A minibinder against a dual specificity protein phosphatase

A methionine projects from a helix of the dual specificity protein phosphatase of Piscirickettsiaceae, the target here. It lies in a nonpolar patch bordered by charged residues and a strand with exposed backbone. All structures and outcomes described are computational predictions, with no experimental measurement behind them.

Target sequence: MPKPRAEQLQQDILSYKEQGVTHVVSLLKPTEVEAFQMTEEAAVCKAHQLSFTHFPIKDMDVPEISALKELNLQLKQQLAKEGHIAIHCHGGRGRAGIVAISLMIEHGYDATEAMKIASEARGDKMPVCDLQVEFIHAYR

Starting binder sequence: MSVLSDEEIEEIADELIDLFFGGEGNSRRLRRAARRLLRRFDANAEKYSPRVRRRVALLKILLAEIIASS

A model of the two together, with the target as the first chain:
């Protein structure tokens, strides 16, 4: 039944736009993009004047530091504008939290402070594993 | 639109952040209130202190994750 999933994608993007989102970041792996029928997300974003970045991160894993720094340079520019960003990873494994924590560090929060804030916002431990905790401490 | 002071922006931002943590975190009404504050901030962003700008950046970062999870 592909029609309900296609309508859901459109509804999700329209909801983002209604909330003032101007830029969408997807952290889904290519296999998740296929499984969740999200291959059209970039095109739907463009059709609604939203910019889009695909930055795949494996669940329970970390990106390359240099790649994340490049993403965060772009995201800092978007945060400086009047619009808002939506960062999604679908599945709730904390990948969006890794990006959010690193972005807090880019804005002057130290790693321990940023992890505490993210954990409070989630209501549970963030990052979710030791690999990710070590990554955040190494992020500069 | 009138220009909010450093203290006014910071107080409203703190209240919204607290409400996000206190059980209203995914409320569309709370997110709309946050967007209204952010538009007022963005219209005069350069006039605010570094402390206020950093606090507002935190609100924007939290919204980026929360909006996507709603």
């Amino acid at each position: 039944m592909p029609k309900p999933r296609a309508e859901q994608l459109q509804q999700d993007i329209l909801s983002y736009k209604e909330q003032g989102v101007t830029h969408v970041v997807s952290l889904l792996k290519p296999t998740e993009v296929e499984a969740f029928q999200m291959t059209e997300e970039a095109a739907v974003c463009k059709a609604h004047q939203l910019s889009f970045t695909h930055f795949p991160i494996k669940d329970m894993d970390v990106p390359e530091i240099s790649a994340l720094k490049e993403l965060n340079l772009q995201l800092k520019q978007q945060l400086a504008k009047e619009g808002h960003i939506a960062i999604h990873c679908h599945g709730g494994r904390g990948r969006a939290g890794i990006v959010a924590i690193s972005l807090m560090i880019e804005h002057g929060y130290d790693a321990t402070e940023a992890m505490k804030i993210a954990s409070e916002a989630r209501g549970d431990k963030m990052p979710v594993c030791d690999l990710q905790v070590e990554f955040i401490h190494a992020y500069r | 639109m009138s220009v909010l002071s450093d203290e006014e922006i910071e107080e409203i931002a703190d209240e919204l952040i607290d409400l996000f943590f206190g059980g209203e975190g995914n409320s569309r009404r709370l997110r709309r209130a946050a967007r209204r504050l952010l538009r007022r901030f963005d219209a005069n962003a350069e006039k605010y202190s570094p402390r206020v700008r950093r606090r507002v950046a935190l609100l924007k970062i939290l919204l980026a994750e929360i909006i996507a999870s709603s």

That methionine is the target's Met104, and the binder's third helix lays Leu58 and Ile61 against it. Further along this helix, Ala64 forms a backbone hydrogen bond with the target's Ile87. The binder's first two helices add flanking contacts. Each variant is compared with the parent, the best design up to that point.

Arg35Gln, in the binder's second helix, underperforms in silico. The arginine rests against the target's Gln19, whereas the variant cannot be placed with confidence. Glutamine has a shorter nonpolar stem and may offer less surface for packing.

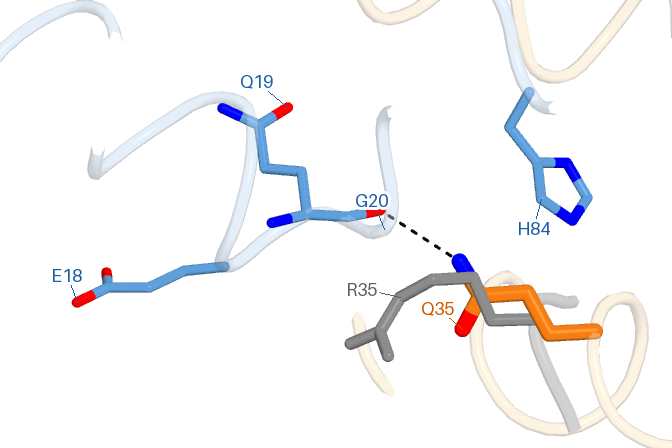
Arg35Gln near the target's Gln19 and His84, with the old side chain gray, the new one orange and target residues blue. The close-ups each come from a single predicted structure, whose polar contacts are dashed; the text counts only contacts that most of the models share.

Arg32Asn, Ala57Leu and Ile67Gln together underperform the parent. Arg32 has no lasting contact, Ala57 touches the target's His107, and Ile67 sits against its Tyr16, Gln19 and Val21. No reliable complex emerges. A polar amide may suit that last, largely nonpolar site poorly, but the three effects cannot be separated.

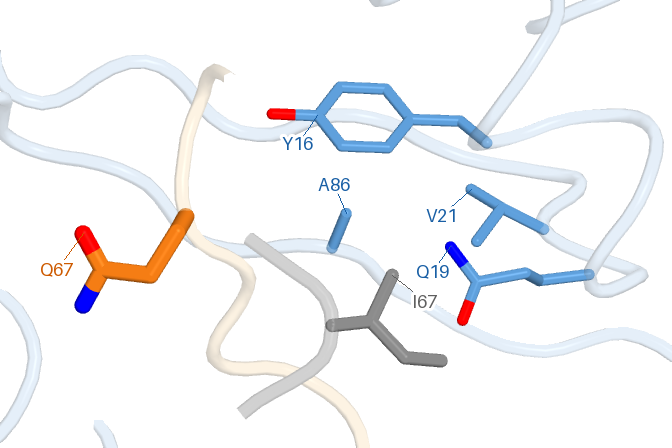
Ile67Gln laid onto the parent's pose, near the target's Tyr16, Gln19 and Val21.

Leu62Val, in the third helix, underperforms by a wide margin. The leucine only grazes the target's Met104, Ile117 and Ala121, yet the variant's placement becomes uncertain. Such light contacts do not explain the loss; leucine's particular shape may help support the binder's own fold.

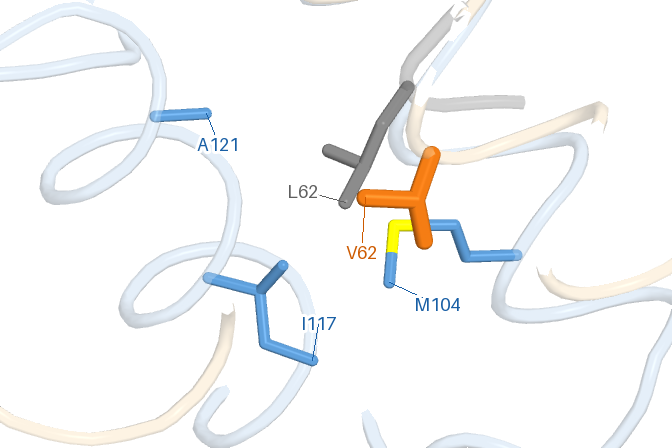
Leu62Val beside the target's Met104, Ile117 and Ala121.

With Ile67Met, the design falls far below the parent in silico. The isoleucine's fit against the target's Tyr16, Gln19 and Val21 gives way to an unresolved binding mode. Both side chains are nonpolar, which suggests that a compact, branched shape serves here better than a long, flexible one.

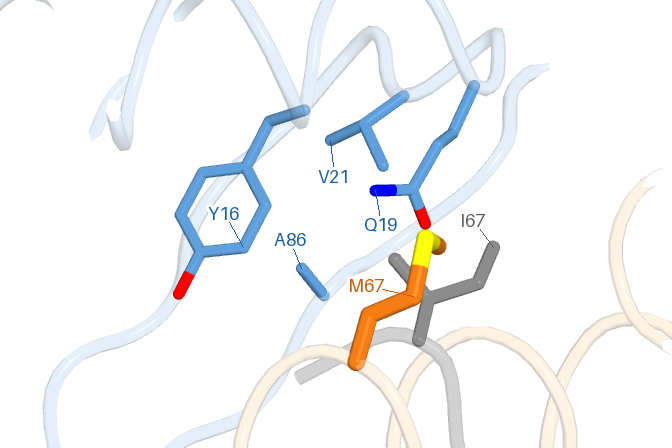
Ile67Met near the target's Tyr16, Gln19, Val21 and Ala86.

Leu62Tyr also underperforms severely. An aromatic ring replaces the leucine at the fringe of the target's Met104 patch, and no dependable pose results. Since a smaller and a larger residue both fare badly, the position probably has narrow steric requirements.

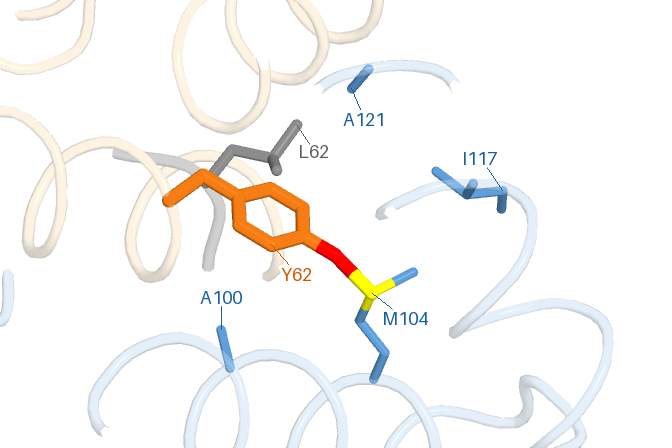
Leu62Tyr with the target's Ala100, Met104, Ile117 and Ala121.

The variant combining Arg35Val, Leu58Met and Lys60Glu underperforms, and its position on the target is unclear. In the parent, Arg35 meets the target's Gln19, Leu58 nestles among its Met104, Tyr109 and Ile117, and Lys60 hydrogen-bonds to its Leu79 backbone. Glutamate cannot donate that bond, a plausible cost, although the other edits may contribute.

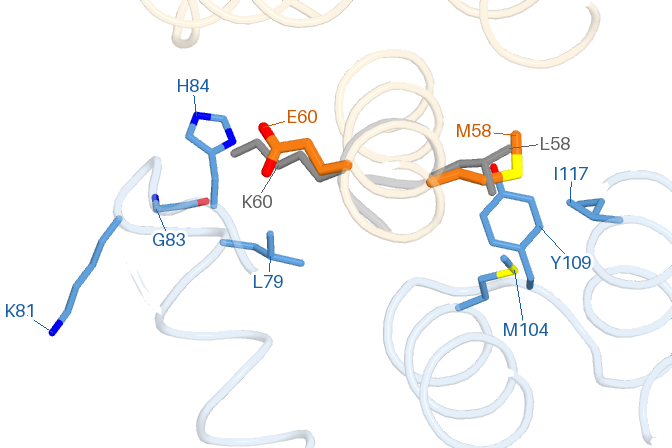
Lys60Glu and Leu58Met near the target's Leu79, Met104, Tyr109 and Ile117.

Leu58Phe alone greatly underperforms in silico. Leucine fits between the target's Met104, Tyr109 and Ile117, while phenylalanine yields no trustworthy arrangement. The rigid ring is presumably too bulky for this space, however suitable its hydrophobicity.

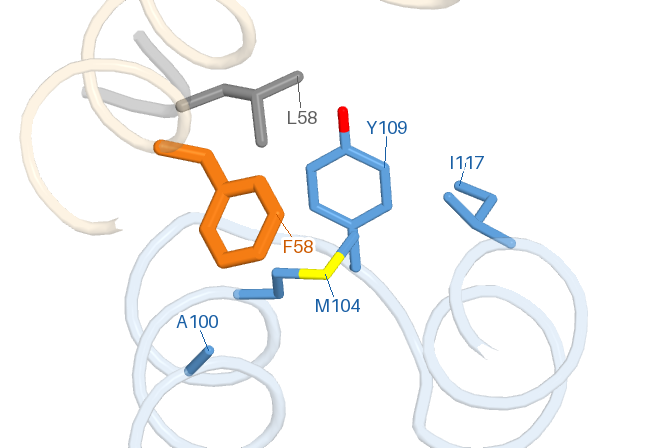
Leu58Phe among the target's Ala100, Met104, Tyr109 and Ile117.

Ala57Ile, in the third helix, outperforms the parent in silico and is carried forward. Both residues contact the target's His107, but isoleucine offers the ring more nonpolar surface and probably fills room that a methyl group leaves empty. The leucine tried here earlier came with two other edits, so it says little about this position.

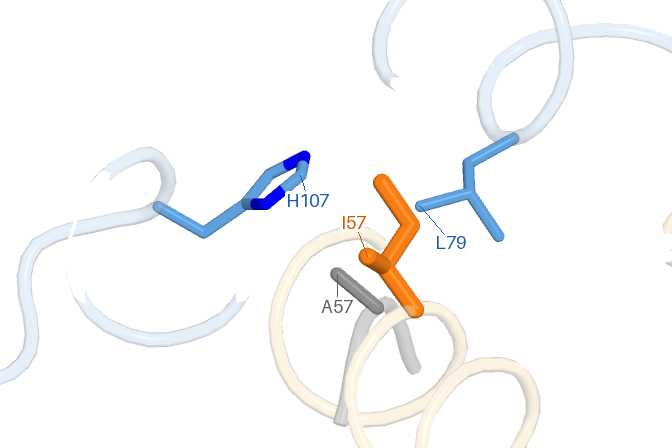
Ala57Ile beside the target's Leu79 and His107.

Asp42Phe, in the second helix, outperforms by a large margin and gives the next parent. The aspartate lies against the target's Glu82 and hydrogen-bonds to its Gly83 backbone. Phenylalanine gives up that bond and spreads across the target's Ala80, Lys81 and Glu82. The binder's Arg39 also reaches Glu82, while its Arg54 and Ile67 lose touch with the target's Gly108 and Gln19, respectively. The gain may come from covering more of the loop while removing an acid next to another acid.

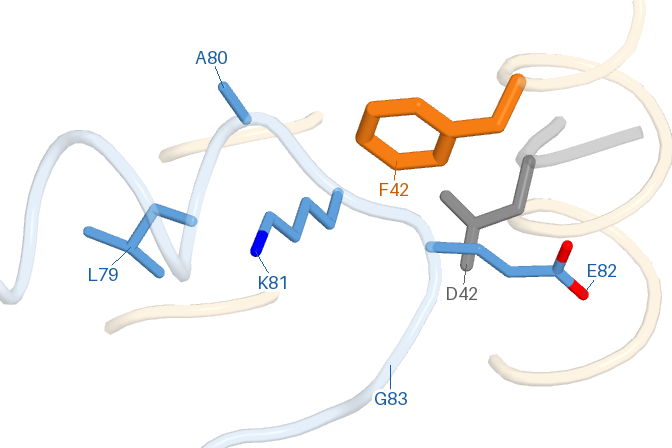
Asp42Phe against the target's Ala80, Lys81 and Glu82.

Phe21Arg, Leu38Ile and Arg54Lys jointly outperform in silico, and all three are kept. In the first helix, Phe21 lies on the target's Glu120 and Ala121; arginine lies on Ile117 and Glu120 and forms a salt bridge with the latter, despite the target's positive Lys116 nearby. Position 38 retains the target's His84. Lysine at 54 keeps the target's Tyr109 and adds Gly108, but forfeits a salt bridge to Glu113. The binder's Arg35 also gains the target's His84, and Ile67 regains Gln19. The new ion pair may help, but no edit can be credited alone.

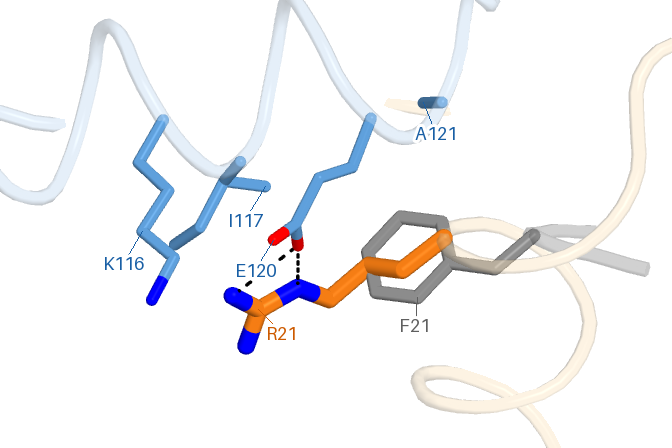
Phe21Arg near the target's Lys116, Ile117, Glu120 and Ala121.

Glu24Gln, Arg31Asp and Ala64Asn together underperform heavily. Position 24, in a binder loop, goes from no stable contact to brushing the target's Ala121, and position 31 loses a faint touch on Gln19. Ala64 sits on the target's Ile85 and Ile87 and bonds to the Ile87 backbone, whereas asparagine holds none of this. The binder shifts, and its Arg35 and Ile38 leave the target's His84. A larger polar residue may prevent close approach to the strand, though that edit is not isolated.

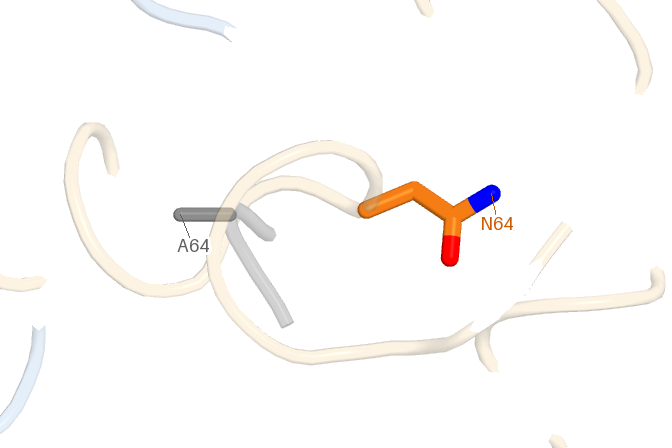
Ala64Asn, with the old binder laid onto the new pose and no target residue close enough to be drawn.

For Glu65Trp, in the third helix, the result is far below the parent in silico. Glutamate contacts the target's Ala96 and Ala100, hydrogen-bonds to its Gly97 backbone and forms a salt bridge with Arg122. Tryptophan touches more of the target, adding Arg93, Ala118 and Met126, and bonds to the Arg93 backbone. However, the binder's Arg35 and Ile38 lose their target contacts as other second-helix contacts form. The bulky ring probably gains its local packing at the expense of the wider fit.

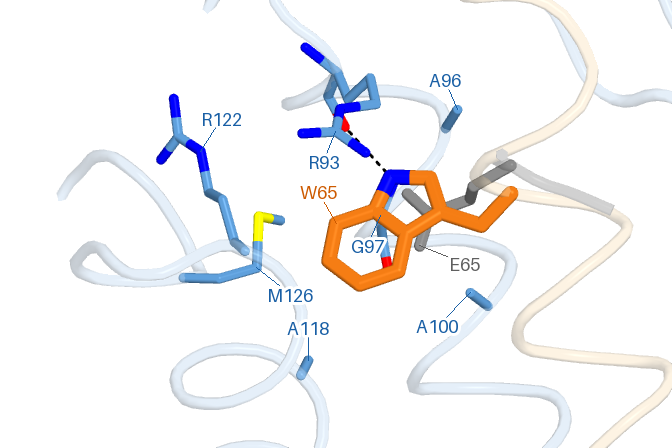
Glu65Trp among the target's Arg93, Ala96, Gly97, Arg122 and Met126.

Arg35Met performs on a par with the parent, which is retained. Arginine touches the target's Gln19 and His84, and methionine only His84; the binder's Ile67 also trades Gln19 for His84. The charge thus appears dispensable in this parent. Set beside the earlier glutamine, the result suggests that a long nonpolar stem is the useful feature.

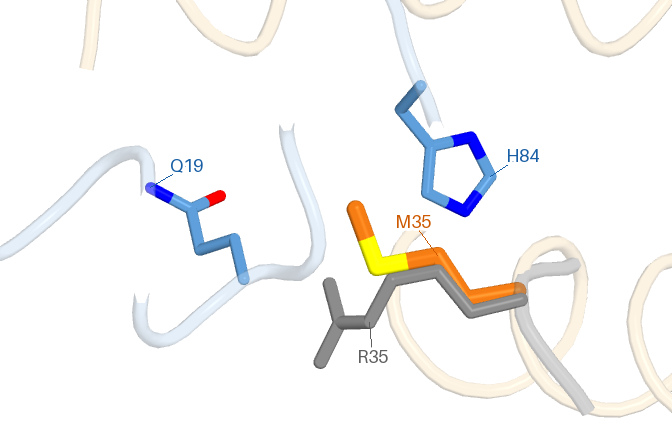
Arg35Met beside the target's Gln19 and His84.

Gly23Leu, Ile61Met and Ala68Tyr in combination underperform sharply, leaving no credible model of the complex. In the parent, the loop residue Gly23 skims the target's Ala121, Ile61 fits among its Leu79, Ala100, Leu103 and Met104, and Ala68 abuts its His88. Crowding, altered core packing or lost loop flexibility could each be responsible.

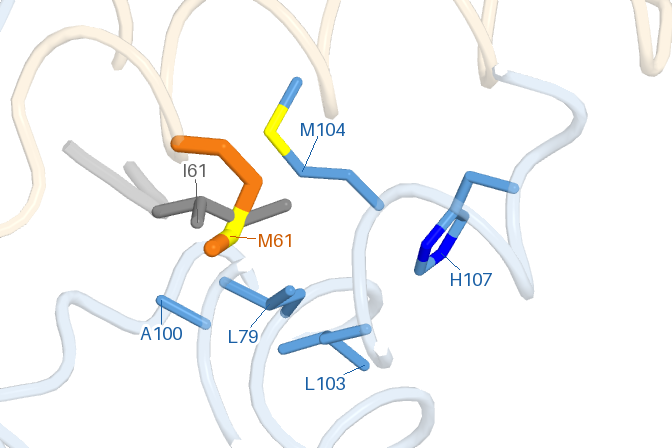
Ile61Met among the target's Leu79, Ala100, Leu103 and Met104.

Ile67Leu makes no appreciable difference in silico, and the parent stays. Leucine preserves contact with the target's Gln19 and Val21 and exchanges Tyr16 for His84, while the binder's Ala68 gains the target's Ala86. Its tolerance, unlike that of methionine in an earlier parent, fits a preference for branched aliphatic residues.

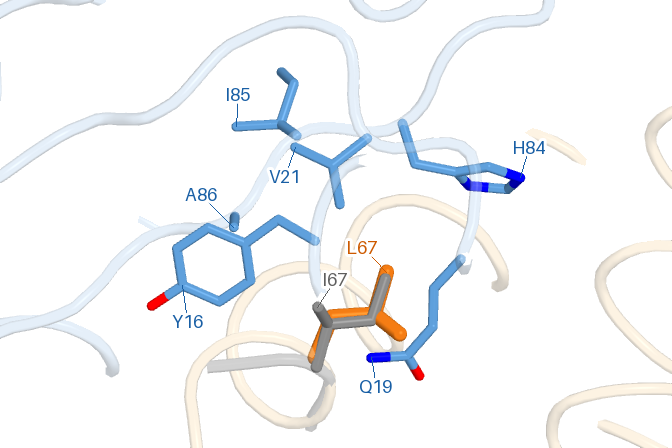
Ile67Leu near the target's Tyr16, Gln19, Val21 and His84.

Glu65Arg roughly matches the parent and is not adopted. Arginine still lies on the target's Ala96 and Ala100 and touches Gly97, but the hydrogen bond is gone and the salt bridge to Arg122 becomes a meeting of like charges. The ion pair therefore seems to add little to predicted binding. Slender, flexible side chains of either charge appear to fit where tryptophan's ring is disruptive.

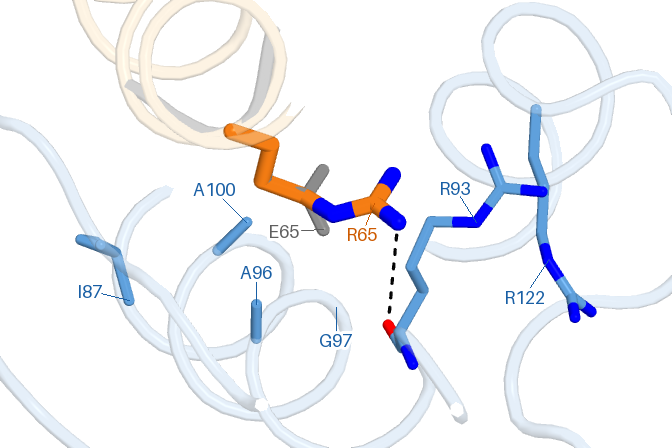
Glu65Arg near the target's Ala96, Gly97, Ala100 and Arg122.

Arg35Leu, Lys60Trp and Ala64Tyr together underperform drastically, with no well-defined pose. In the parent, Arg35 rests on the target's Gln19 and His84, Lys60 hydrogen-bonds to the backbone of its Leu79, Lys81 and Gly83, and Ala64 lies tight against its strand. Tryptophan is unlikely to reproduce lysine's three bonds, and tyrosine probably crowds the strand, but the individual costs are unknown.

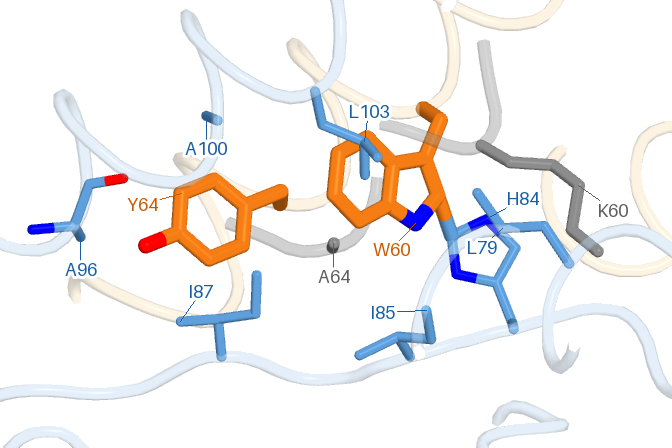
Lys60Trp and Ala64Tyr near the target's Leu79, His84, Ile85 and Ile87.

The best design overall carries Phe21Arg, Leu38Ile, Asp42Phe, Arg54Lys and Ala57Ile. It far outperforms the starting binder in silico, and its interface is predicted with confidence.

Final binder sequence: MSVLSDEEIEEIADELIDLFRGGEGNSRRLRRAARRLIRRFFANAEKYSPRVRKRVILLKILLAEIIASS

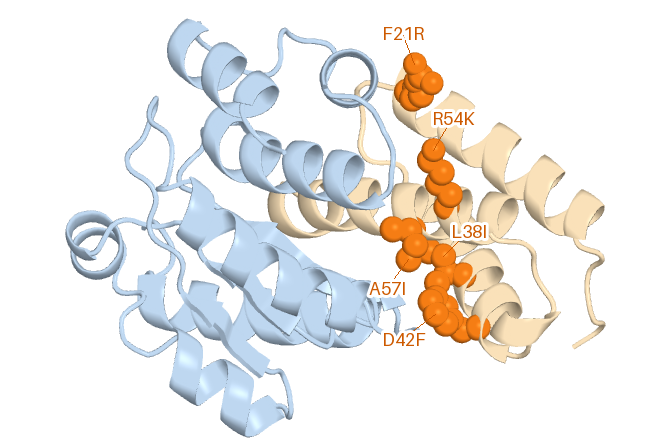
The final complex, with the target pale blue, the binder pale orange and the side chains that differ from the start as orange spheres.

The predictions favor a binder whose third helix presents closely fitted aliphatic residues: isoleucine at 57 against the target's His107 and Leu79, leucine at 58 and isoleucine at 61 around its Met104, leucine at 62 beside them, and isoleucine or leucine at 67 against its Val21. Lysine at 60 bonds to the target's loop backbone, and alanines at 64 and 68 lie close to its strand. The case for 60, 61, 64 and 68 rests on contacts and combined edits alone.

At the margins, the models favor phenylalanine at binder position 42 over the target's Ala80 to Glu82, a long stem at 35, and a flexible side chain at 65. Arg21, Ile38 and Lys54 are favored as a set. They disfavor aromatic rings at 58, 62 and 65, valine at 62, methionine at 67 and glutamine at 35. Added bulk is predicted to help where there seems to be room for it, at 42 and 57, and to hurt where the fit already appears close.